The target is a MoaD/ThiS family protein from Paenibacillus, one of the small sulfur-carrier proteins that end in a pair of glycines: MITVILPQFLTSLARNQQEIQVEVTDLAELENYLASSFPALKEKLWESNGTTKRNVLFVLNDNLIKFEDYKVIQFKQDDELNIILQFAGG
The binder is a nanobody, numbered sequentially along the chain shown, and its starting sequence is: QVQLVESGGGVVQPGRSLRLSCAASGSTSSIVIMGWYRQAPGKQRELVASINLVRSEINYADSVKGRFTISRDNSKNTMYLQMNSLKPEDTAVYYCYALLYVRLPSGALPTADYWGQGTQVTVSS

Folding the sequences together gives this model.
Amino acid sequence: MITVILPQFLTSLARNQQEIQVEVTDLAELENYLASSFPALKEKLWESNGTTKRNVLFVLNDNLIKFEDYKVIQFKQDDELNIILQFAGG
Amino acid sequence: QVQLVESGGGVVQPGRSLRLSCAASGSTSSIVIMGWYRQAPGKQRELVASINLVRSEINYADSVKGRFTISRDNSKNTMYLQMNSLKPEDTAVYYCYALLYVRLPSGALPTADYWGQGTQVTVSS
Repeated sequence: MITVILPQFLTSLARNQQEIQVEVTDLAELENYLASSFPALKEKLWESNGTTKRNVLFVLNDNLIKFEDYKVIQFKQDDELNIILQFAGG
Repeated sequence: QVQLVESGGGVVQPGRSLRLSCAASGSTSSIVIMGWYRQAPGKQRELVASINLVRSEINYADSVKGRFTISRDNSKNTMYLQMNSLKPEDTAVYYCYALLYVRLPSGALPTADYWGQGTQVTVSS
């Protein structure tokens, strides 16, 4: 069980929840969970080919996850995952 | 919050080199993009080079490709711009830039832009 924390402007795509509790162990499982439970939210975060959108960032327990680690990171019980969208021209 | 301090600007002849440094302090672990912008008199500020620290991607303006190299020393939280084969057209104030995520009391992590004070580079014969 992890807590997923969303940007404020995406909460309407998650039944007005800023935090959701999810039983997943990695980002691929999170994508699958969101595709089933919150498909509009999943479409904001992942490309149709299963890669994350380029403006999406993940912070796991205050640590920014590098893109190279997306396929290998493993979640632990009570982990907090912040999802961030970058808006500046970066 | 971060503070960005540029150094290394100066006056040089065409064809010479300069190396700019940007020291970052504060919440540097939350930096997602670092880069250099420049602004010449009467012109808009333009991107010179950037590093996306999440994706390990480097971008250059076409006008500086092959002449300028951006790099970063993670152990010192310092970014560099090596400027070779300088031209009069490179004359500008150079600004260090960072994009960070910022933790709010609500737990949200919006992004914010930070800028240095700028360092003057003048290339004249």

The structures described here are computed, not measured, and every verdict on binding is likewise a prediction, drawn from scoring a modelled interface.

The site on the target is mixed in character. Strand residues Ile5, Leu57, Val59 and Ile84, with Leu64 from a loop, offer an apolar surface. Around it lie charged groups, notably Arg54 and Asp62, and a polar edge formed by Asn82, Gln86 and the glycine tail. In the starting design, binder residues Val32 (CDR1) and Val54 (CDR2) cover target Leu57 and Leu64, while Tyr101 and Leu109 (both CDR3) cover Val59 and Ile84. Binder Glu57 (CDR2) pairs with target Arg54, and binder Arg103 (CDR3) with target Asp62. Binder Leu99 and Thr111 (CDR3) lie against target Gln86.

The first variant carries the mutations Arg55Lys, Arg103Gly and Leu109Ile, and it scores far below the parent, which is kept. In the parent, Arg55 hydrogen-bonds to target Thr52 and the backbone of Lys53, Arg103 forms a salt bridge with Asp62, and Leu109 fills an apolar spot by Val59 and Ile84. The model finds no reliable placement for the variant, so its new contacts cannot be read. Losing the charge at 103 probably hurts, but the three mutations are not separated.

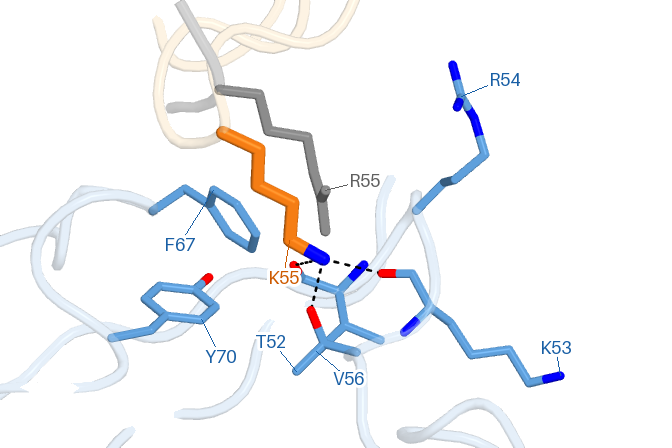
Arg55Lys in the binder, with the old side chain in gray, the new one in orange and target residues Thr52, Lys53, Arg54 and Phe67 among those in blue. Only one of the repeated predictions is pictured each time, with dashes for its possible hydrogen bonds; the text goes by what most predictions agree on, which may be fewer bonds.

Ile31Leu, Arg55Ser and Leu109Ser come next, and together they are predicted to destabilize the complex severely; the parent stays. Ile31, in CDR1, only grazes target Leu64, whereas Arg55 and Leu109 make the fuller contacts just described. Again the modelled pose is too uncertain to interpret. Serine is small and polar, so it is likely a poor substitute for leucine against Val59 and Ile84, though this variant cannot assign the blame.

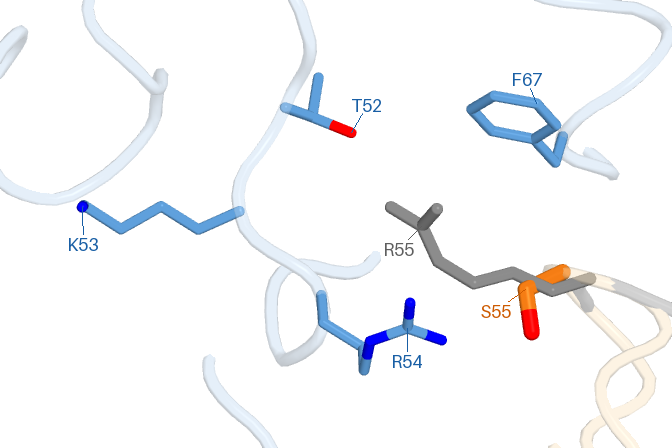
Arg55Ser in the binder, near target residues Thr52, Lys53, Arg54 and Phe67.

The next variant combines Ser30Arg and Met34Leu in CDR1 with Leu53Ile in CDR2. It scores above the parent and replaces it. The contacts hardly account for this: residues 30 and 34 have no steady contact with the target before or after, and residue 53 keeps only a light touch on target Lys66. The one recorded gain is at unmutated Val54, which now also rests against target Phe67. Which mutation helps remains open.

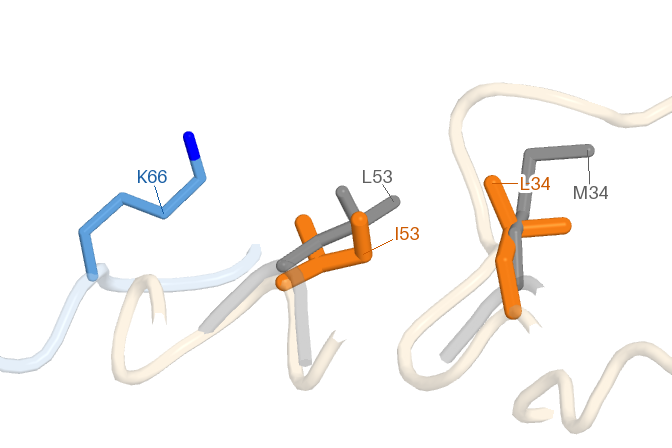
Leu53Ile and Met34Leu in the binder, with target residue Lys66.

Leu109Val, a single mutation in CDR3, ranks lower than the parent, and the parent is retained. Leu109 touches target Val59, Asn82 and Ile84; valine keeps the last two but loses Val59. Nearby, Leu99 gives up Ala88 and the backbone of Gly107 no longer hydrogen-bonds to Asn82, while Asp113 gains a hydrogen bond to the backbone of Gly90. The likely reason is size: valine is shorter than leucine and fills the apolar surface less well.

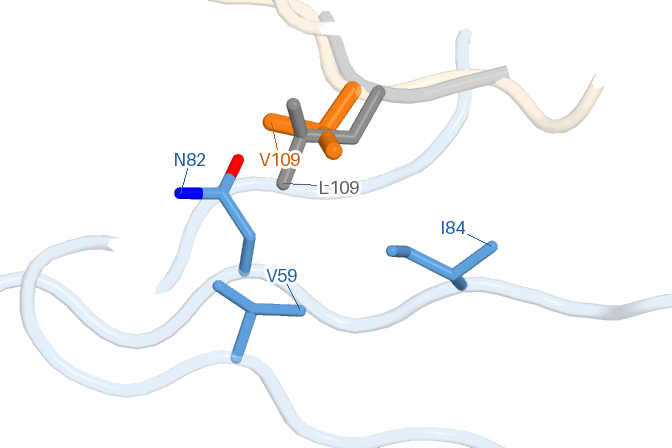
Leu109Val in the binder, facing target residues Val59, Asn82 and Ile84.

Asn52Asp in CDR2 and Leu99Ser in CDR3 are then made together. This variant is predicted to boost binding and becomes the new parent. Asn52 merely brushes target Gln86, and Asp52 has no steady contact. Leu99 lies against Gln86 and Ala88, while Ser99 keeps just a slight touch on Gln86. Contact is therefore lost, not gained. A small polar side chain may suit the polar Gln86 better than a greasy one, but the pair is not separated here.

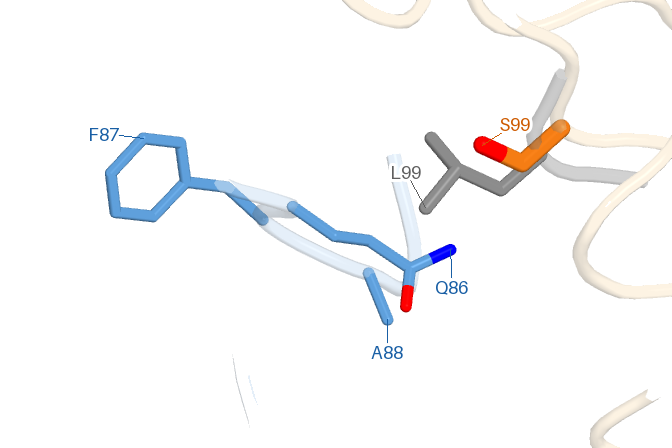
Leu99Ser in the binder, beside target residues Gln86, Phe87 and Ala88.

Tyr97Asn, alone in CDR3, is expected to reduce affinity sharply, so the parent stands. The side chain of Tyr97 hydrogen-bonds to the backbone of target Gly89 and lies against that residue; Asn97 has no steady contact. The whole pose shifts. Ile33 leaves Gln86, Val54 leaves Phe67, and the Gly107 backbone bond to Asn82 goes, against modest gains by Ser106 at Gln18 and Ala108 at Ile84. Asparagine is polar but smaller and not aromatic, so it probably cannot replace tyrosine at the glycine tail.

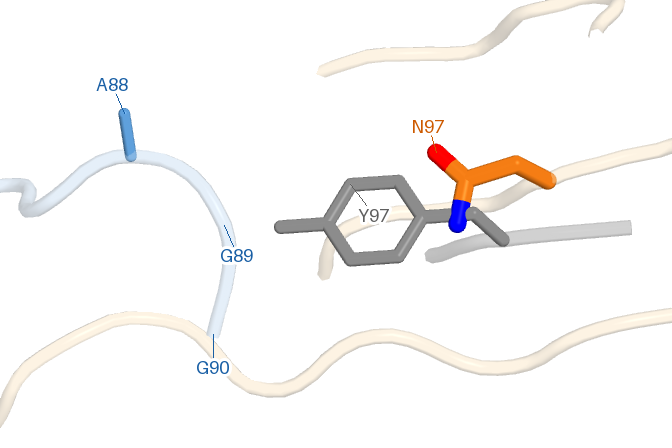
Tyr97Asn in the binder, near target residues Ala88, Gly89 and Gly90.

Ile33Leu, Ile53Thr and Tyr97Phe form the next variant, which ranks below the parent and is not carried forward. Leu33 still rests on target Gln86, and Thr53 keeps the same light touches on Leu64 and Lys66. Phe97, however, loses its contacts with Gly89. Elsewhere Thr111 parts from Gln86, and Tyr101 gains a hydrogen bond to the backbone of Leu64. Phenylalanine keeps the ring but lacks the hydroxyl, which plausibly explains the loss at Gly89; the other two mutations may also contribute to the lower score.

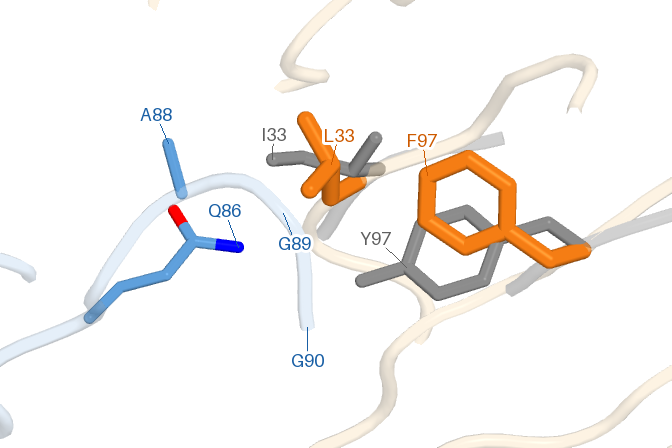
Ile33Leu and Tyr97Phe in the binder, with target residues Gln86, Ala88, Gly89 and Gly90.

Glu57Asp, in CDR2, scores level with the parent, which therefore remains. The salt bridge to target Arg54 survives the change, and neighbouring Asp52 adds a second one to the same arginine. Both side chains carry a negative charge, and that is probably what matters most here; the extra bridge brings no visible benefit to the score.

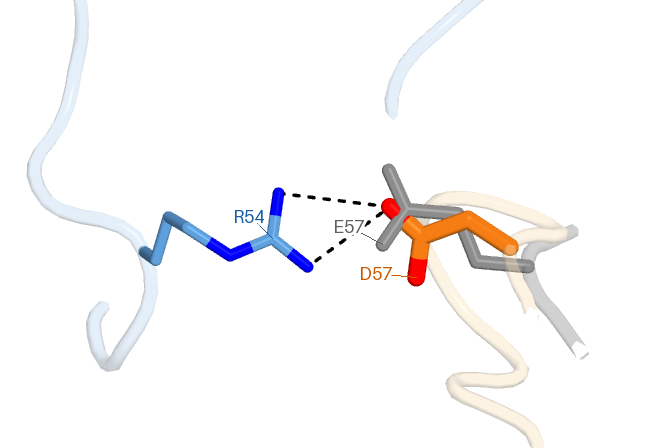
Glu57Asp in the binder, facing target residue Arg54.

Arg30Asn in CDR1 and Ser106Asn in CDR3, tested together, leave the ranking about where it was, and the parent is unchanged. Arg30 comes only lightly near target Asp62, and Asn30 has no steady contact. Residue 106 grazes Gln8 and Gln18 both before and after, and Ser99 gains a hydrogen bond to Gln86. With such slight contacts at stake, a small effect is unsurprising, although opposing effects could also cancel.

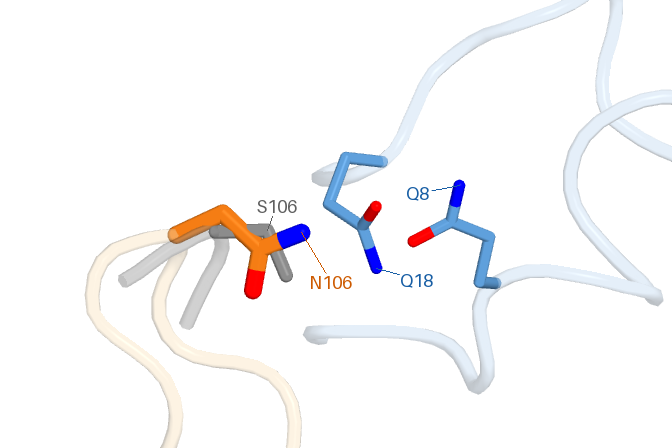
Ser106Asn in the binder, close to target residues Gln8 and Gln18.

Ile33Leu, Ser106Asn and Leu109Arg make a variant that scores far below the parent, and the parent is kept. Arg109 still reaches target Asn82, with a hydrogen bond, and Ile84, but loses Val59. Leu33 and Asn106 have weaker contacts than the residues they replace, and the Gly107 backbone bond to Asn82 disappears. Placing a charge on a largely apolar surface is the likeliest fault, though the three mutations arrive together.

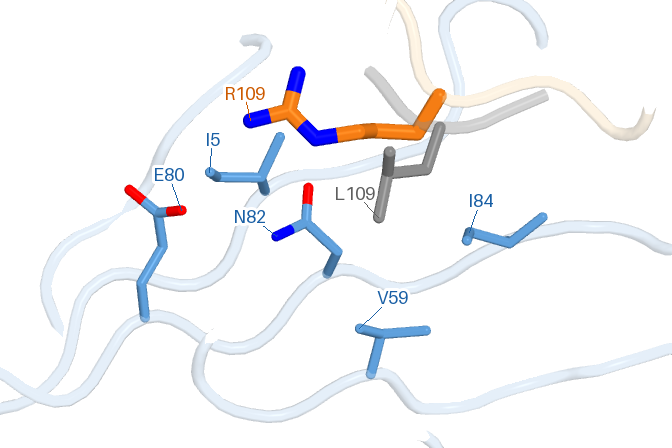
Leu109Arg in the binder, among target residues Ile5, Val59, Glu80, Asn82 and Ile84.

Tyr97Asp, Tyr101Glu and Leu109Phe, all in CDR3, are predicted to destabilize the complex strongly; the parent holds. In the parent, Tyr97 bonds to the Gly89 backbone, while Tyr101 covers target Val59, Leu64 and Ile84 and its side chain hydrogen-bonds to the backbone of Asp62. No trustworthy pose emerges for the variant. Two new negative charges replace two aromatic rings, a probable cause of trouble, but the share due to each mutation is unknown.

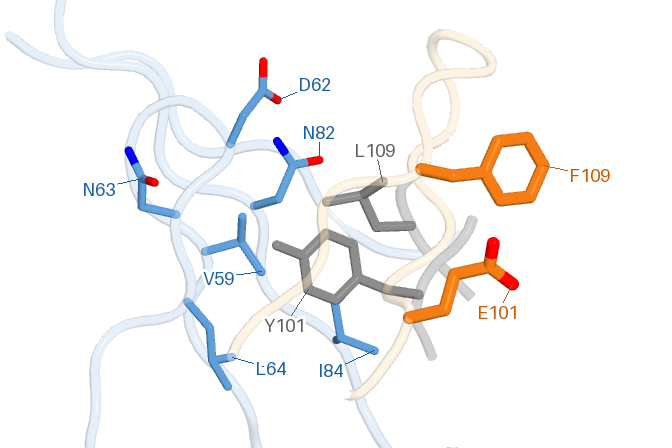
Tyr101Glu and Leu109Phe in the binder, with target residues Val59, Asp62, Asn63, Leu64, Asn82 and Ile84.

Leu109Asp and Asp113Ile, also in CDR3, are expected to reduce affinity greatly, and the parent remains. Asp109 keeps only Ile84 of the three residues leucine touches. Ile113 just skims Gly90, where Asp113 had a side-chain hydrogen bond to the backbone. The pose moves, and contacts by Val32 with Leu57, Ile33 with Gln86 and Tyr97 with Gly89 are lost. A negative charge probably fits the apolar surface badly, but the second mutation may add to the damage.

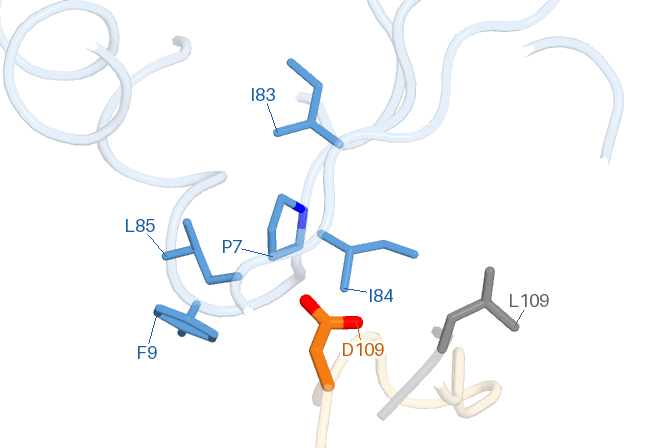
Leu109Asp, with the old binder laid onto the new pose, near target residues Pro7, Phe9, Ile83, Ile84 and Leu85.

Pro110Glu is a single CDR3 mutation beside Leu109. It ranks higher than the parent and takes its place. Pro110 has no steady contact with the target, and Glu110 only skims Ile84. That faint touch does not explain the improvement, so the reason stays open; the gain itself belongs to this mutation, since nothing else changes.

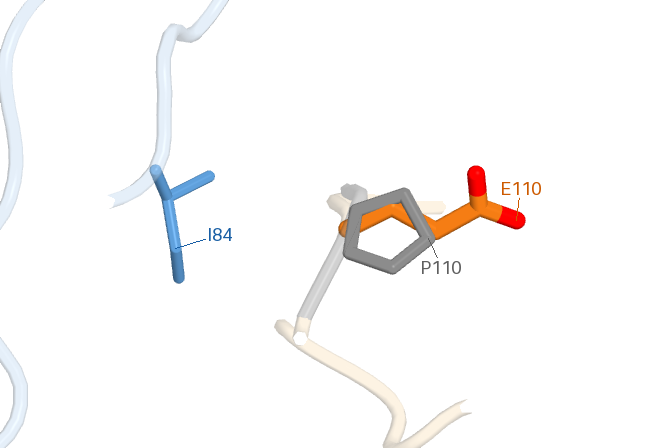
Pro110Glu in the binder, near target residue Ile84.

Ser99Gly, another single mutation in CDR3, is predicted to diminish binding, and the parent is retained. Ser99 makes a light contact with target Gln86; Gly99 makes none that is steady. Glycine has no side chain to offer the polar glutamine, which may be enough to account for the lower score.

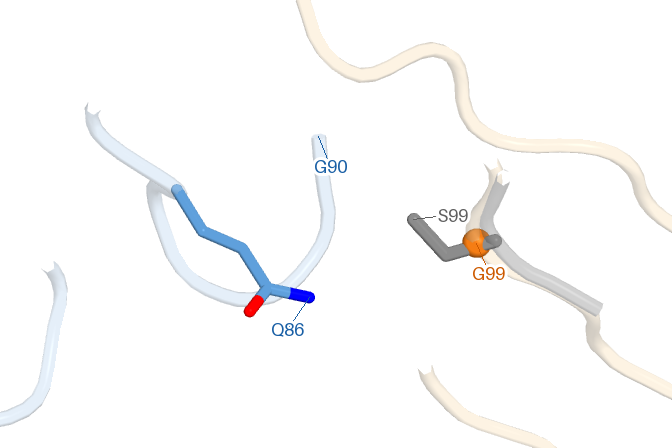
Ser99Gly in the binder, with target residues Gln86 and Gly90.

Tyr101Glu, Gly107Leu and Leu109Phe are combined in a variant that falls far below the parent in score, so nothing is carried forward. Phe109 still meets target Val59, Asn82 and Ile84. Glu101, by contrast, has only faint contacts with Val59, Leu64 and Ile84 and loses the bond to the Asp62 backbone, while Leu107 loses its backbone bond to Asn82. A negative charge close to Asp62 is a likely problem, but the contribution of each mutation is unresolved.

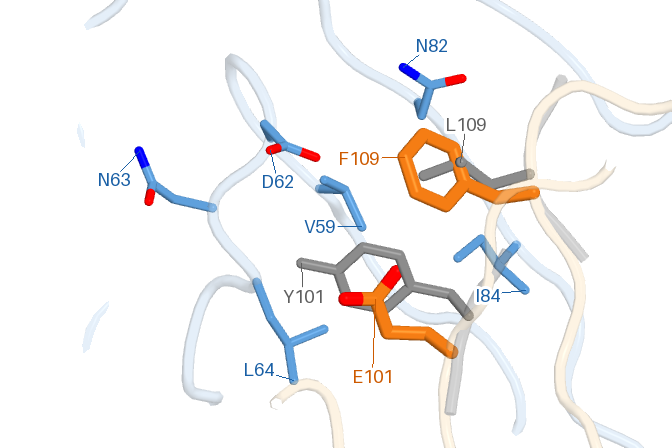
Leu109Phe and Tyr101Glu in the binder, with target residues Val59, Asp62, Asn63, Leu64, Asn82 and Ile84.

Ile53Tyr, Tyr101Asn and Leu109Thr together rank much lower than the parent, which stays in place. Tyr53 still brushes Lys66 but no longer Leu64. Asn101 keeps slight contacts with Leu64 and Ile84, and loses Val59 and the bond at Asp62. Thr109 gains a backbone hydrogen bond to Asn82 yet gives up Val59. Val32 also loses Leu64, while Arg103 gains a salt bridge with Glu80. The smaller, more polar residues at 101 and 109 probably cover the apolar surface poorly.

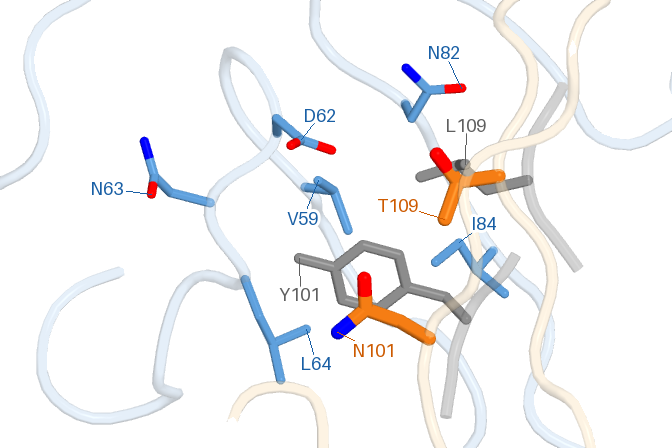
Leu109Thr and Tyr101Asn in the binder, with target residues Val59, Asp62, Asn63, Leu64, Asn82 and Ile84.

Arg55Gln, alone in CDR2, scores about the same as the parent, and the parent is kept. Gln55 still lies against target Arg54 and Phe67 but loses the hydrogen bond to Thr52. It also removes a positive charge that sits close to the like charge of Arg54. The loss and the relief may roughly offset each other.

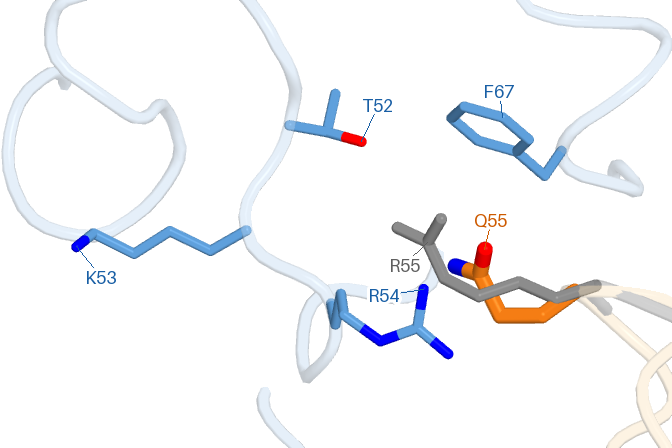
Arg55Gln in the binder, near target residues Thr52, Lys53, Arg54 and Phe67.

The best design overall is the variant that introduced Pro110Glu, which also carries Ser30Arg, Met34Leu, Asn52Asp, Leu53Ile and Leu99Ser: QVQLVESGGGVVQPGRSLRLSCAASGSTSRIVILGWYRQAPGKQRELVASIDIVRSEINYADSVKGRFTISRDNSKNTMYLQMNSLKPEDTAVYYCYASLYVRLPSGALETADYWGQGTQVTVSS

It scores far above the starting design, and its modelled interface is confident. Arg30 now joins Arg103 in salt bridges with target Asp62, and Ser106 rests against Gln18.

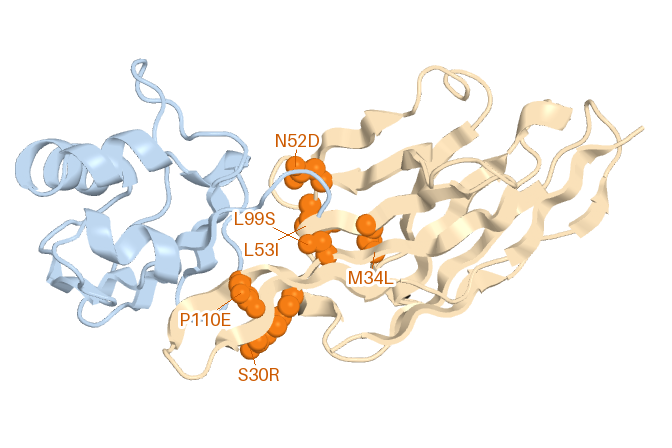
The whole final complex, with the target in pale blue, the binder in pale orange and the side chains that differ from the start as orange spheres.

What this target wants, according to the predictions, is an apolar centre with well-placed polar and charged contacts around it. Position 109 favors leucine against Val59 and Ile84. Valine alone scores lower, and isoleucine, serine, arginine, aspartate, phenylalanine and threonine all appear in much weaker variants, though always with other mutations. Position 101 favors tyrosine, which offers both a large ring and a bond to the Asp62 backbone; glutamate and asparagine there accompany large losses, but never without a change at 109. Val32 and Val54 cover Leu57 and Leu64, and are untested by mutation.

At the glycine tail, position 97 favors tyrosine, with its ring and hydroxyl together. Asparagine alone is strongly disfavored, and phenylalanine and aspartate do poorly in combinations. Beside Gln86, serine at 99 is favored over glycine, and it came in with a gain shared with Asn52Asp.

For charge, an acid at 57 suits Arg54, and glutamate and aspartate serve equally well. Arg103 matches Asp62, though its removal is tested only in a combination. Arg30 can pair with Asp62 too, but its value is unproven, since Arg30Asn with Ser106Asn changes little. Position 55 accepts arginine or glutamine. Glutamate is favored over proline at 110, for reasons the contacts do not show.

The predictions advise most clearly against shortening Leu109 or replacing Tyr97. They also caution, with less certainty, against placing charges or small polar groups at 101 and 109, where the target's surface is mainly apolar.